Designing an antibody Fv against a Myb-like DNA-binding domain protein

Target, a Myb-like DNA-binding domain protein from Strongyloidea (residues unprefixed): MARVLNRTAQDVTTMAGKLKHMKQTFVEWTQTEQKQLEAALQQFPKGCEERWDKIAAAVPTKTKEQCQQRLKELVELVRRKKAGKT

Starting Fv (heavy chain H:, light chain L:, each numbered sequentially): VH: QVQLVQSGGEVKKPGASVKVSCKASGYNFTDNPISWVRQAPGQGLEWMGWINPLFRTTKYAQKVQGRVSMTIDTHTSTANMELRSLRSDDTAVYYCAKGEITIEDETLSYPIDVWGQGTTVTVSS VL: DVVMTQSPLSLPVTLGQPASISCRSSQSFVYSGGNRYLSWFQQRPGQSPRRLIYKASNRASGVPDRFSGSGSGTDFTLKISRVEAEDVGVYYCMQNFQTSYTFGGGTKVEIK

All structures and binding outcomes here are computed predictions, not measurements.

1. The first round made H:T58E in CDR-H2 of the starting design, where the threonine only grazed K35. Carrying this mutation, the binder was predicted to attach more firmly. The glutamate lay against K35 and formed a salt bridge with it, so the gain probably came from pairing opposite charges. This variant became the parent, the best design so far and the base for further mutations.

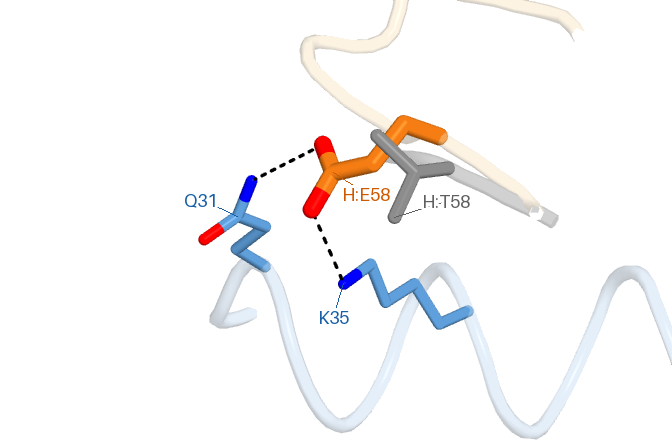
H:T58E beside Q31 and K35, with the old side chain gray, the new one orange and target residues blue. The close-ups each come from a single predicted structure, whose polar contacts are dashed; only those that persist from model to model count as bonds in the text.

2. This round combined H:F55N, H:L108K and H:Y110R. In the parent, H:F55 rested on L74, H:L108 touched E38 and made a backbone hydrogen bond with Q42, and H:Y110 hydrogen-bonded to E38. The complex was predicted to form far less readily, and the parent was kept. The variant could not be placed reliably on the target, so its contacts were unknown. Replacing bulky, largely nonpolar side chains with polar or charged ones may have hurt, but no single mutation could be blamed.

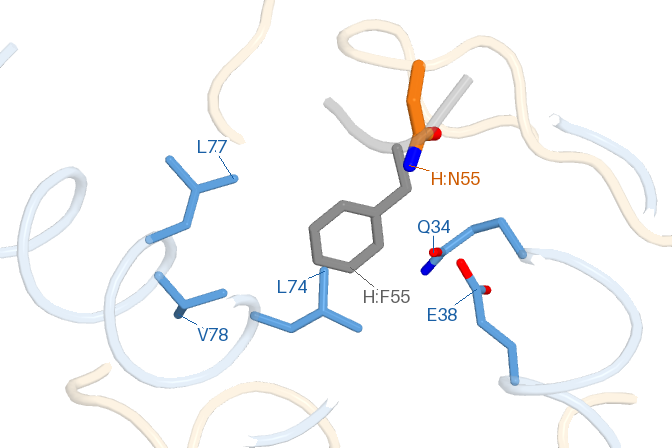
H:F55N laid onto the parent's pose, near Q34, E38, L74, L77 and V78.

3. H:R56A, H:T57Y and H:E58R changed a continuous stretch of CDR-H2. H:R56 had a backbone hydrogen bond with Q31, H:T57 sat against Q34, K35 and E38 and hydrogen-bonded to E38, and H:E58 paired with K35. The computed effect on binding was strongly negative, so the parent stayed. The alanine only brushed Q31, the tyrosine lost Q34 and the hydrogen bond, and the arginine hardly reached K35. Elsewhere, H:I101 left V78. Crowding at H:57 and charge repulsion at H:58 were both plausible causes.

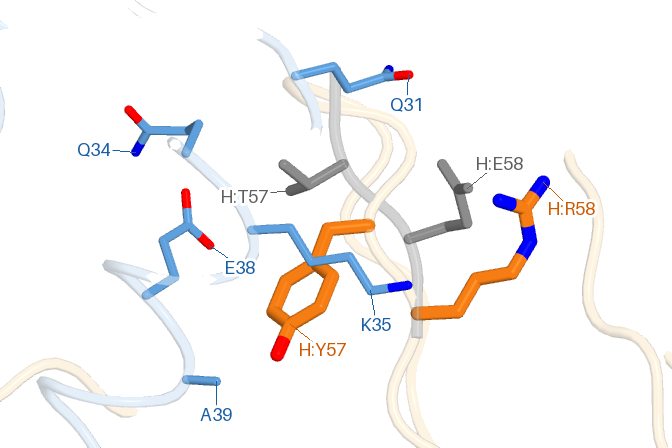
H:T57Y and H:E58R with Q31, Q34, K35, E38 and A39.

4. H:E106Y replaced a CDR-H3 glutamate that touched L71 and held R51 through a salt bridge and a backbone hydrogen bond. The predicted outcome was a loss of binding, and the mutation was dropped. Tyrosine kept the backbone bond and L71 and also reached V75, while H:D105 gained a salt bridge with K46. These additions apparently did not repay the lost charge pair with R51.

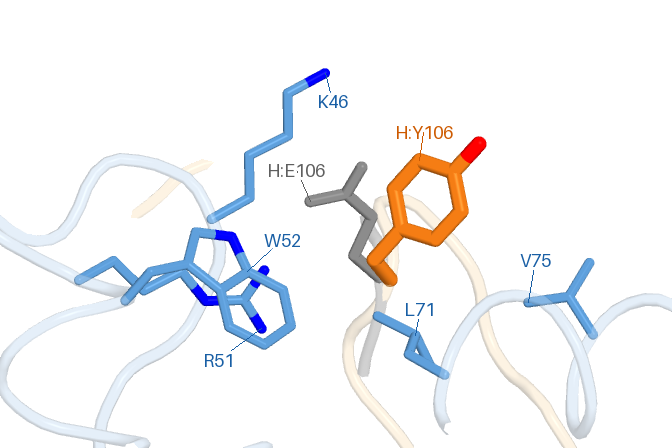
H:E106Y among K46, R51, W52, L71 and V75.

5. H:L54K, H:Y110H and L:Y31F came together. H:L54 had lain against L77 and K81, H:Y110 had hydrogen-bonded to E38, and L:Y31 had touched P45 and K46. Carrying these mutations, the binder was expected to attach less firmly, and the parent stood. The lysine kept only L77, the histidine made no lasting contact, and the phenylalanine kept only P45. H:D105 gained a salt bridge with K46, but H:D31 lost its bridge to K81 and H:I101 its backbone bond to K82. K81 may have repelled the new lysine, though that effect was not isolated.

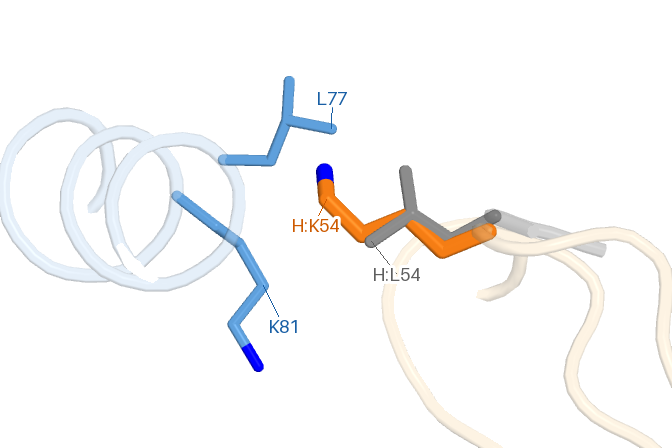
H:L54K next to L77 and K81.

6. H:F55Q alone replaced the ring that rested on L74. The modelled complex formed far less readily, and the parent was retained. Glutamine touched Q34, E38 and L74 and hydrogen-bonded to R70, so the contacts alone did not explain the loss. A flexible amide was probably a poor substitute for an aromatic ring beside a leucine, since burying a polar group costs it its bonds to water.

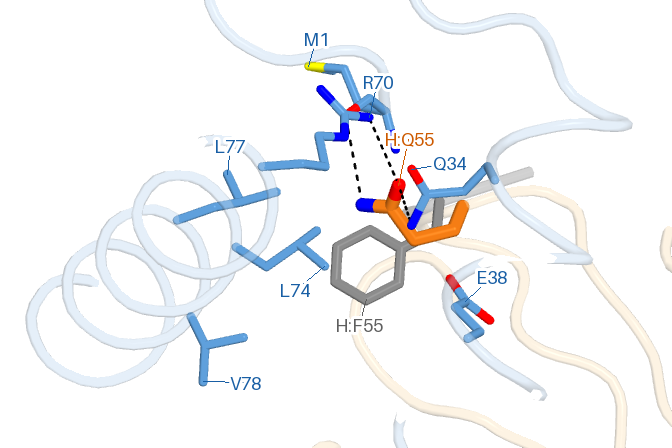
H:F55Q with nearby target residues including Q34, E38, R70 and L74.

7. H:P33A changed a CDR-H1 proline that had no persistent contact with the target. The predicted effect on binding was negative, so the proline stayed. Alanine made no stable contact either. H:F55 gained L77 and H:I103 gained L71, but H:D31 lost its salt bridge to K81, and H:I101 lost V78 and its backbone bond to K82. Proline restricts the backbone, and here it may have held neighboring residues in position.

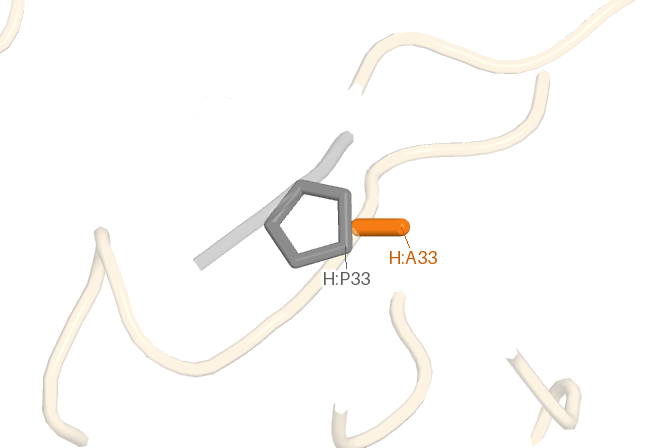
H:P33A, with no target residue close enough to be drawn.

8. H:D31N altered a CDR-H1 aspartate that leaned on K81 and formed a salt bridge with it. The computed outcome was a gain in binding, and this variant became the parent. Asparagine still leaned on K81, without the salt bridge. The contacts did not account for the gain, although an exposed charge pair can be worth little in water.

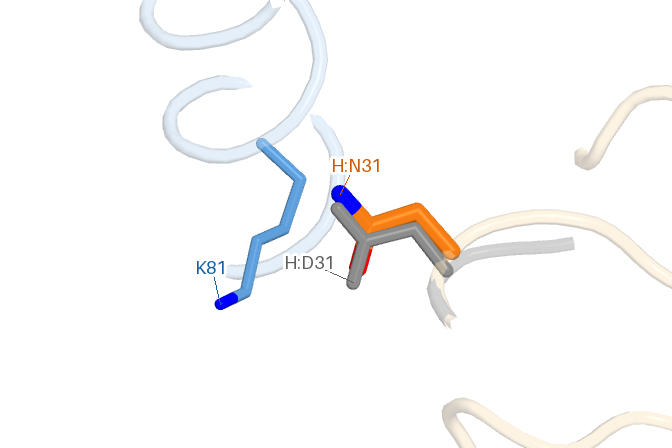
H:D31N beside K81.

9. This round joined H:E58Q, H:T107W and H:L108N. In the parent, H:E58 paired with K35, H:T107 skimmed K46 and R51, and H:L108 lay against E38. With these mutations, the binder was predicted to attach far less firmly, and none was kept. No trustworthy pose emerged. The lost charge, the bulky tryptophan and the polar replacement for leucine could each have contributed.

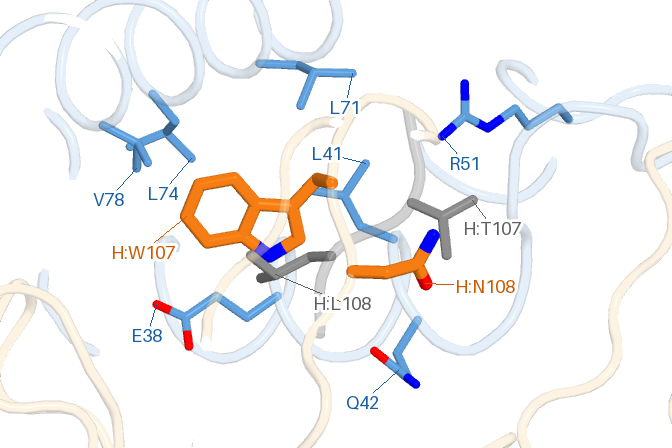
H:T107W and H:L108N with target residues including E38, L41, Q42, R51 and L71.

10. H:I103V, H:Y110F and L:S100P were tried together. H:I103 had touched L74 and V75, H:Y110 had hydrogen-bonded to E38, and L:S100 in CDR-L3 had no regular target partner. The complex was expected to form more readily, and all three passed into the new parent. Valine kept only V75, phenylalanine just grazed E38, and proline made no lasting contact. Meanwhile H:L108 exchanged E38 for L71, and L:T99 gained hydrogen bonds to Q42. The loops may have settled into a better fit, but the credit belonged to the set as a whole.

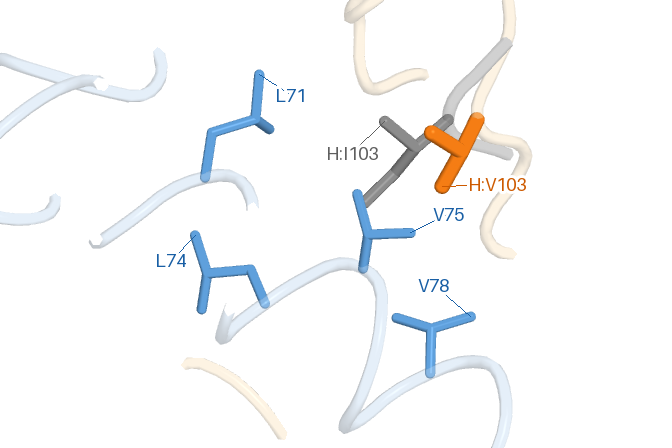
H:I103V facing L71, L74, V75 and V78.

11. H:E58D shortened the glutamate that hydrogen-bonded to Q31 and lay along K35 in a salt bridge. The modelled effect on binding was about neutral, so the parent remained. Aspartate kept only the salt bridge, and L:Q98 picked up a contact with Q42. This suggested that negative charge mattered more than length at H:58.

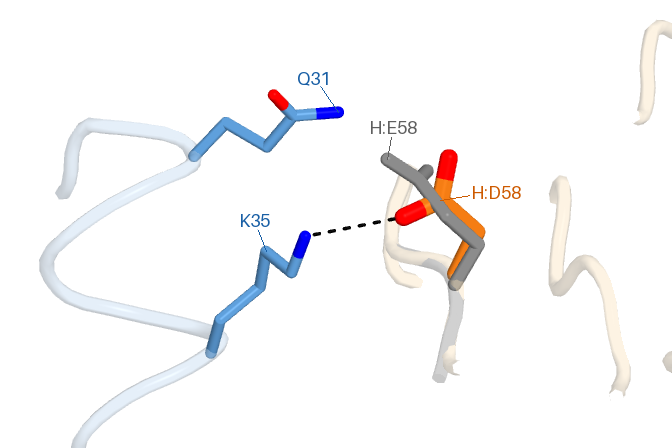
H:E58D beside Q31 and K35.

12. H:N31R replaced the asparagine resting on K81. The predicted outcome was a loss of binding, and asparagine was retained. Arginine still touched K81 and hydrogen-bonded to the backbone of L77, while H:F55 gained L77 and L:Q98 gained Q42. However, H:L54 left K81, H:D105 left K46, and H:T107 lost a hydrogen bond to R51. A long, positive side chain beside K81 may have shifted the wider interface.

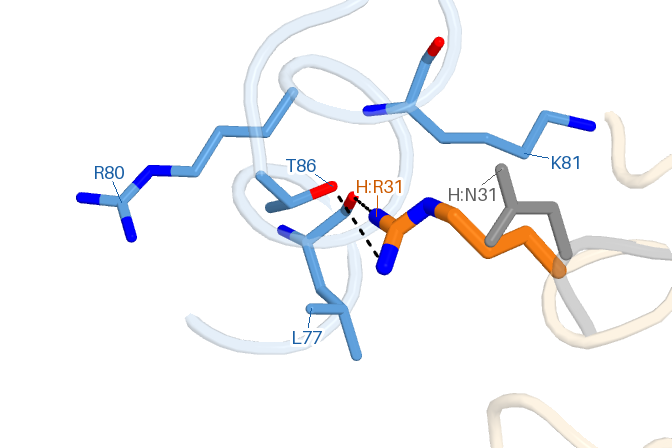
H:N31R near L77, R80, K81 and T86, with the parent laid onto the variant's pose.

13. H:F55A removed the ring that now sat against E38, L74 and V78. Carrying it, the binder was computed to attach far less firmly, and the parent stood. Alanine instead touched M1 and made a backbone hydrogen bond with Q31. H:W50 engaged Q42 and H:N52 bonded to E38, while CDR-H3 lost its K46 contact, the H:E106 salt bridge and the H:T107 bond to R51. Such widespread changes suggested that the ring had anchored the binder's orientation.

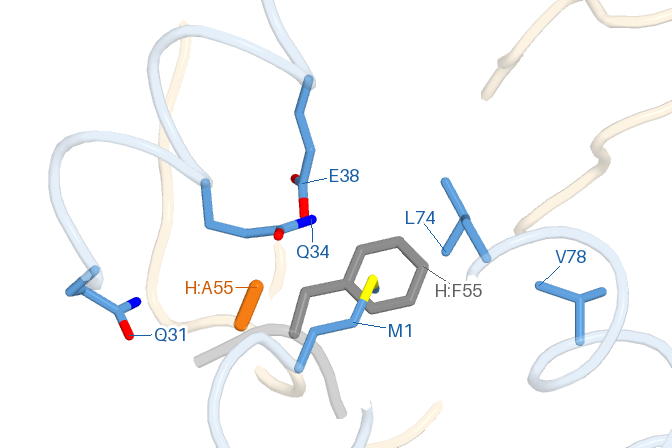
H:F55A with M1, Q31, Q34, E38, L74 and V78.

14. H:T57R replaced the threonine that nestled among Q34, K35 and E38 and hydrogen-bonded to E38. The complex was predicted to form far less readily, so the threonine stayed. Arginine touched the same residues and formed a salt bridge with E38. Although H:V103 gained V78, H:F55 lost it, H:T107 lost its bond to R51, and H:L108 left L71. The site probably had too little room for a large side chain, which would also fit the tyrosine of round 3.

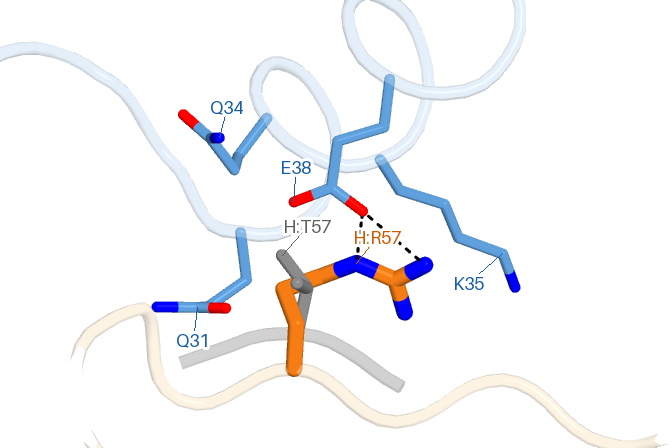
H:T57R among Q31, Q34, K35 and E38.

15. This round combined H:L54Y, H:E58T and H:E106D. H:L54 had touched L77 and K81, H:E58 had engaged Q31 and K35, and H:E106 had held R51 and touched L71. The expected effect on binding was negative, and the parent was kept. Tyrosine preserved the leucine's contacts, threonine scarcely met K35, and aspartate kept L71 and the backbone bond to R51 but not the salt bridge. H:W50 gained E38 and Q42, whereas H:F55 lost E38 and V78 and H:T107 lost its bond to R51. The missing charge pairs were a likely cause, consistent with rounds 1 and 4, though neither was isolated here.

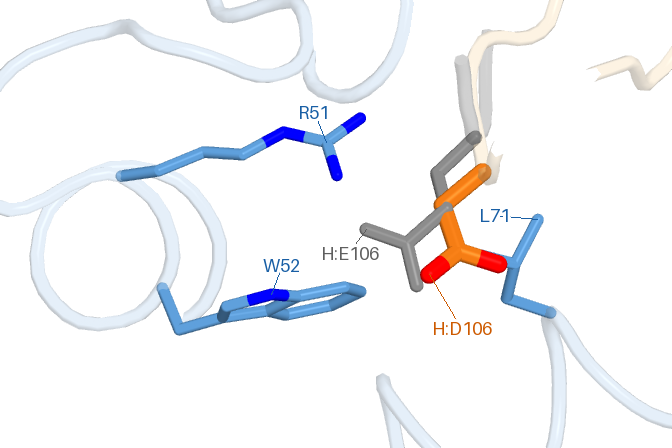
H:E106D beside R51, W52 and L71.

The best design overall came from round 10 and was predicted to bind far better than the start, with a confidently modelled interface. It carried H:D31N, H:T58E, H:I103V, H:Y110F and L:S100P.

Final Fv: VH: QVQLVQSGGEVKKPGASVKVSCKASGYNFTNNPISWVRQAPGQGLEWMGWINPLFRTEKYAQKVQGRVSMTIDTHTSTANMELRSLRSDDTAVYYCAKGEITVEDETLSFPIDVWGQGTTVTVSS VL: DVVMTQSPLSLPVTLGQPASISCRSSQSFVYSGGNRYLSWFQQRPGQSPRRLIYKASNRASGVPDRFSGSGSGTDFTLKISRVEAEDVGVYYCMQNFQTPYTFGGGTKVEIK

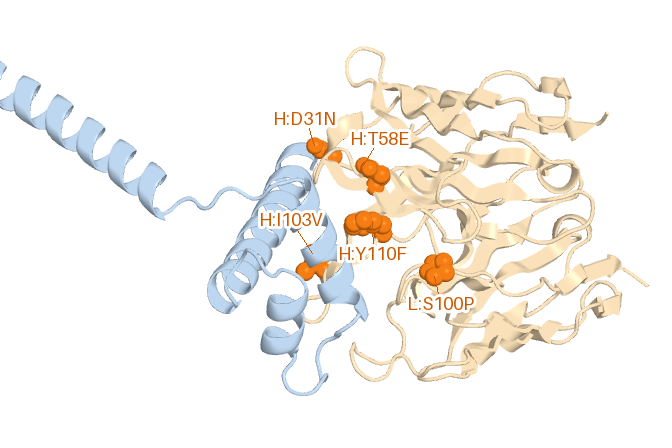
The whole final complex, with the target pale blue, the binder pale orange and side chains that differ from the start as orange spheres.

Against this target, the predictions favored nonpolar side chains on the helical face formed by L71, L74, V75, L77 and V78. Phenylalanine at H:55 was the clearest requirement, accompanied by H:L54, H:I101, H:V103 and H:L108. Around that patch they favored acids facing particular basic residues: glutamate or aspartate at H:58 for K35, and glutamate at H:106 for R51. They also preferred a small hydrogen-bonding threonine at H:57 beside E38, a neutral asparagine at H:31 beside K81, and proline at H:33. The light chain covered the P45 to G47 loop with the aromatic L:Y31 and L:F97, and bonded to Q42 through L:T99. H:V103, H:F110 and L:P100 were supported only as a group.

The predictions argued against a small or polar residue at H:55, bulk at H:57, arginine at H:31, and giving up the charge pairs with K35 and R51. They did not favor a new hydrogen bond or salt bridge when it came at the expense of the H:F55 ring's fit against the nonpolar face.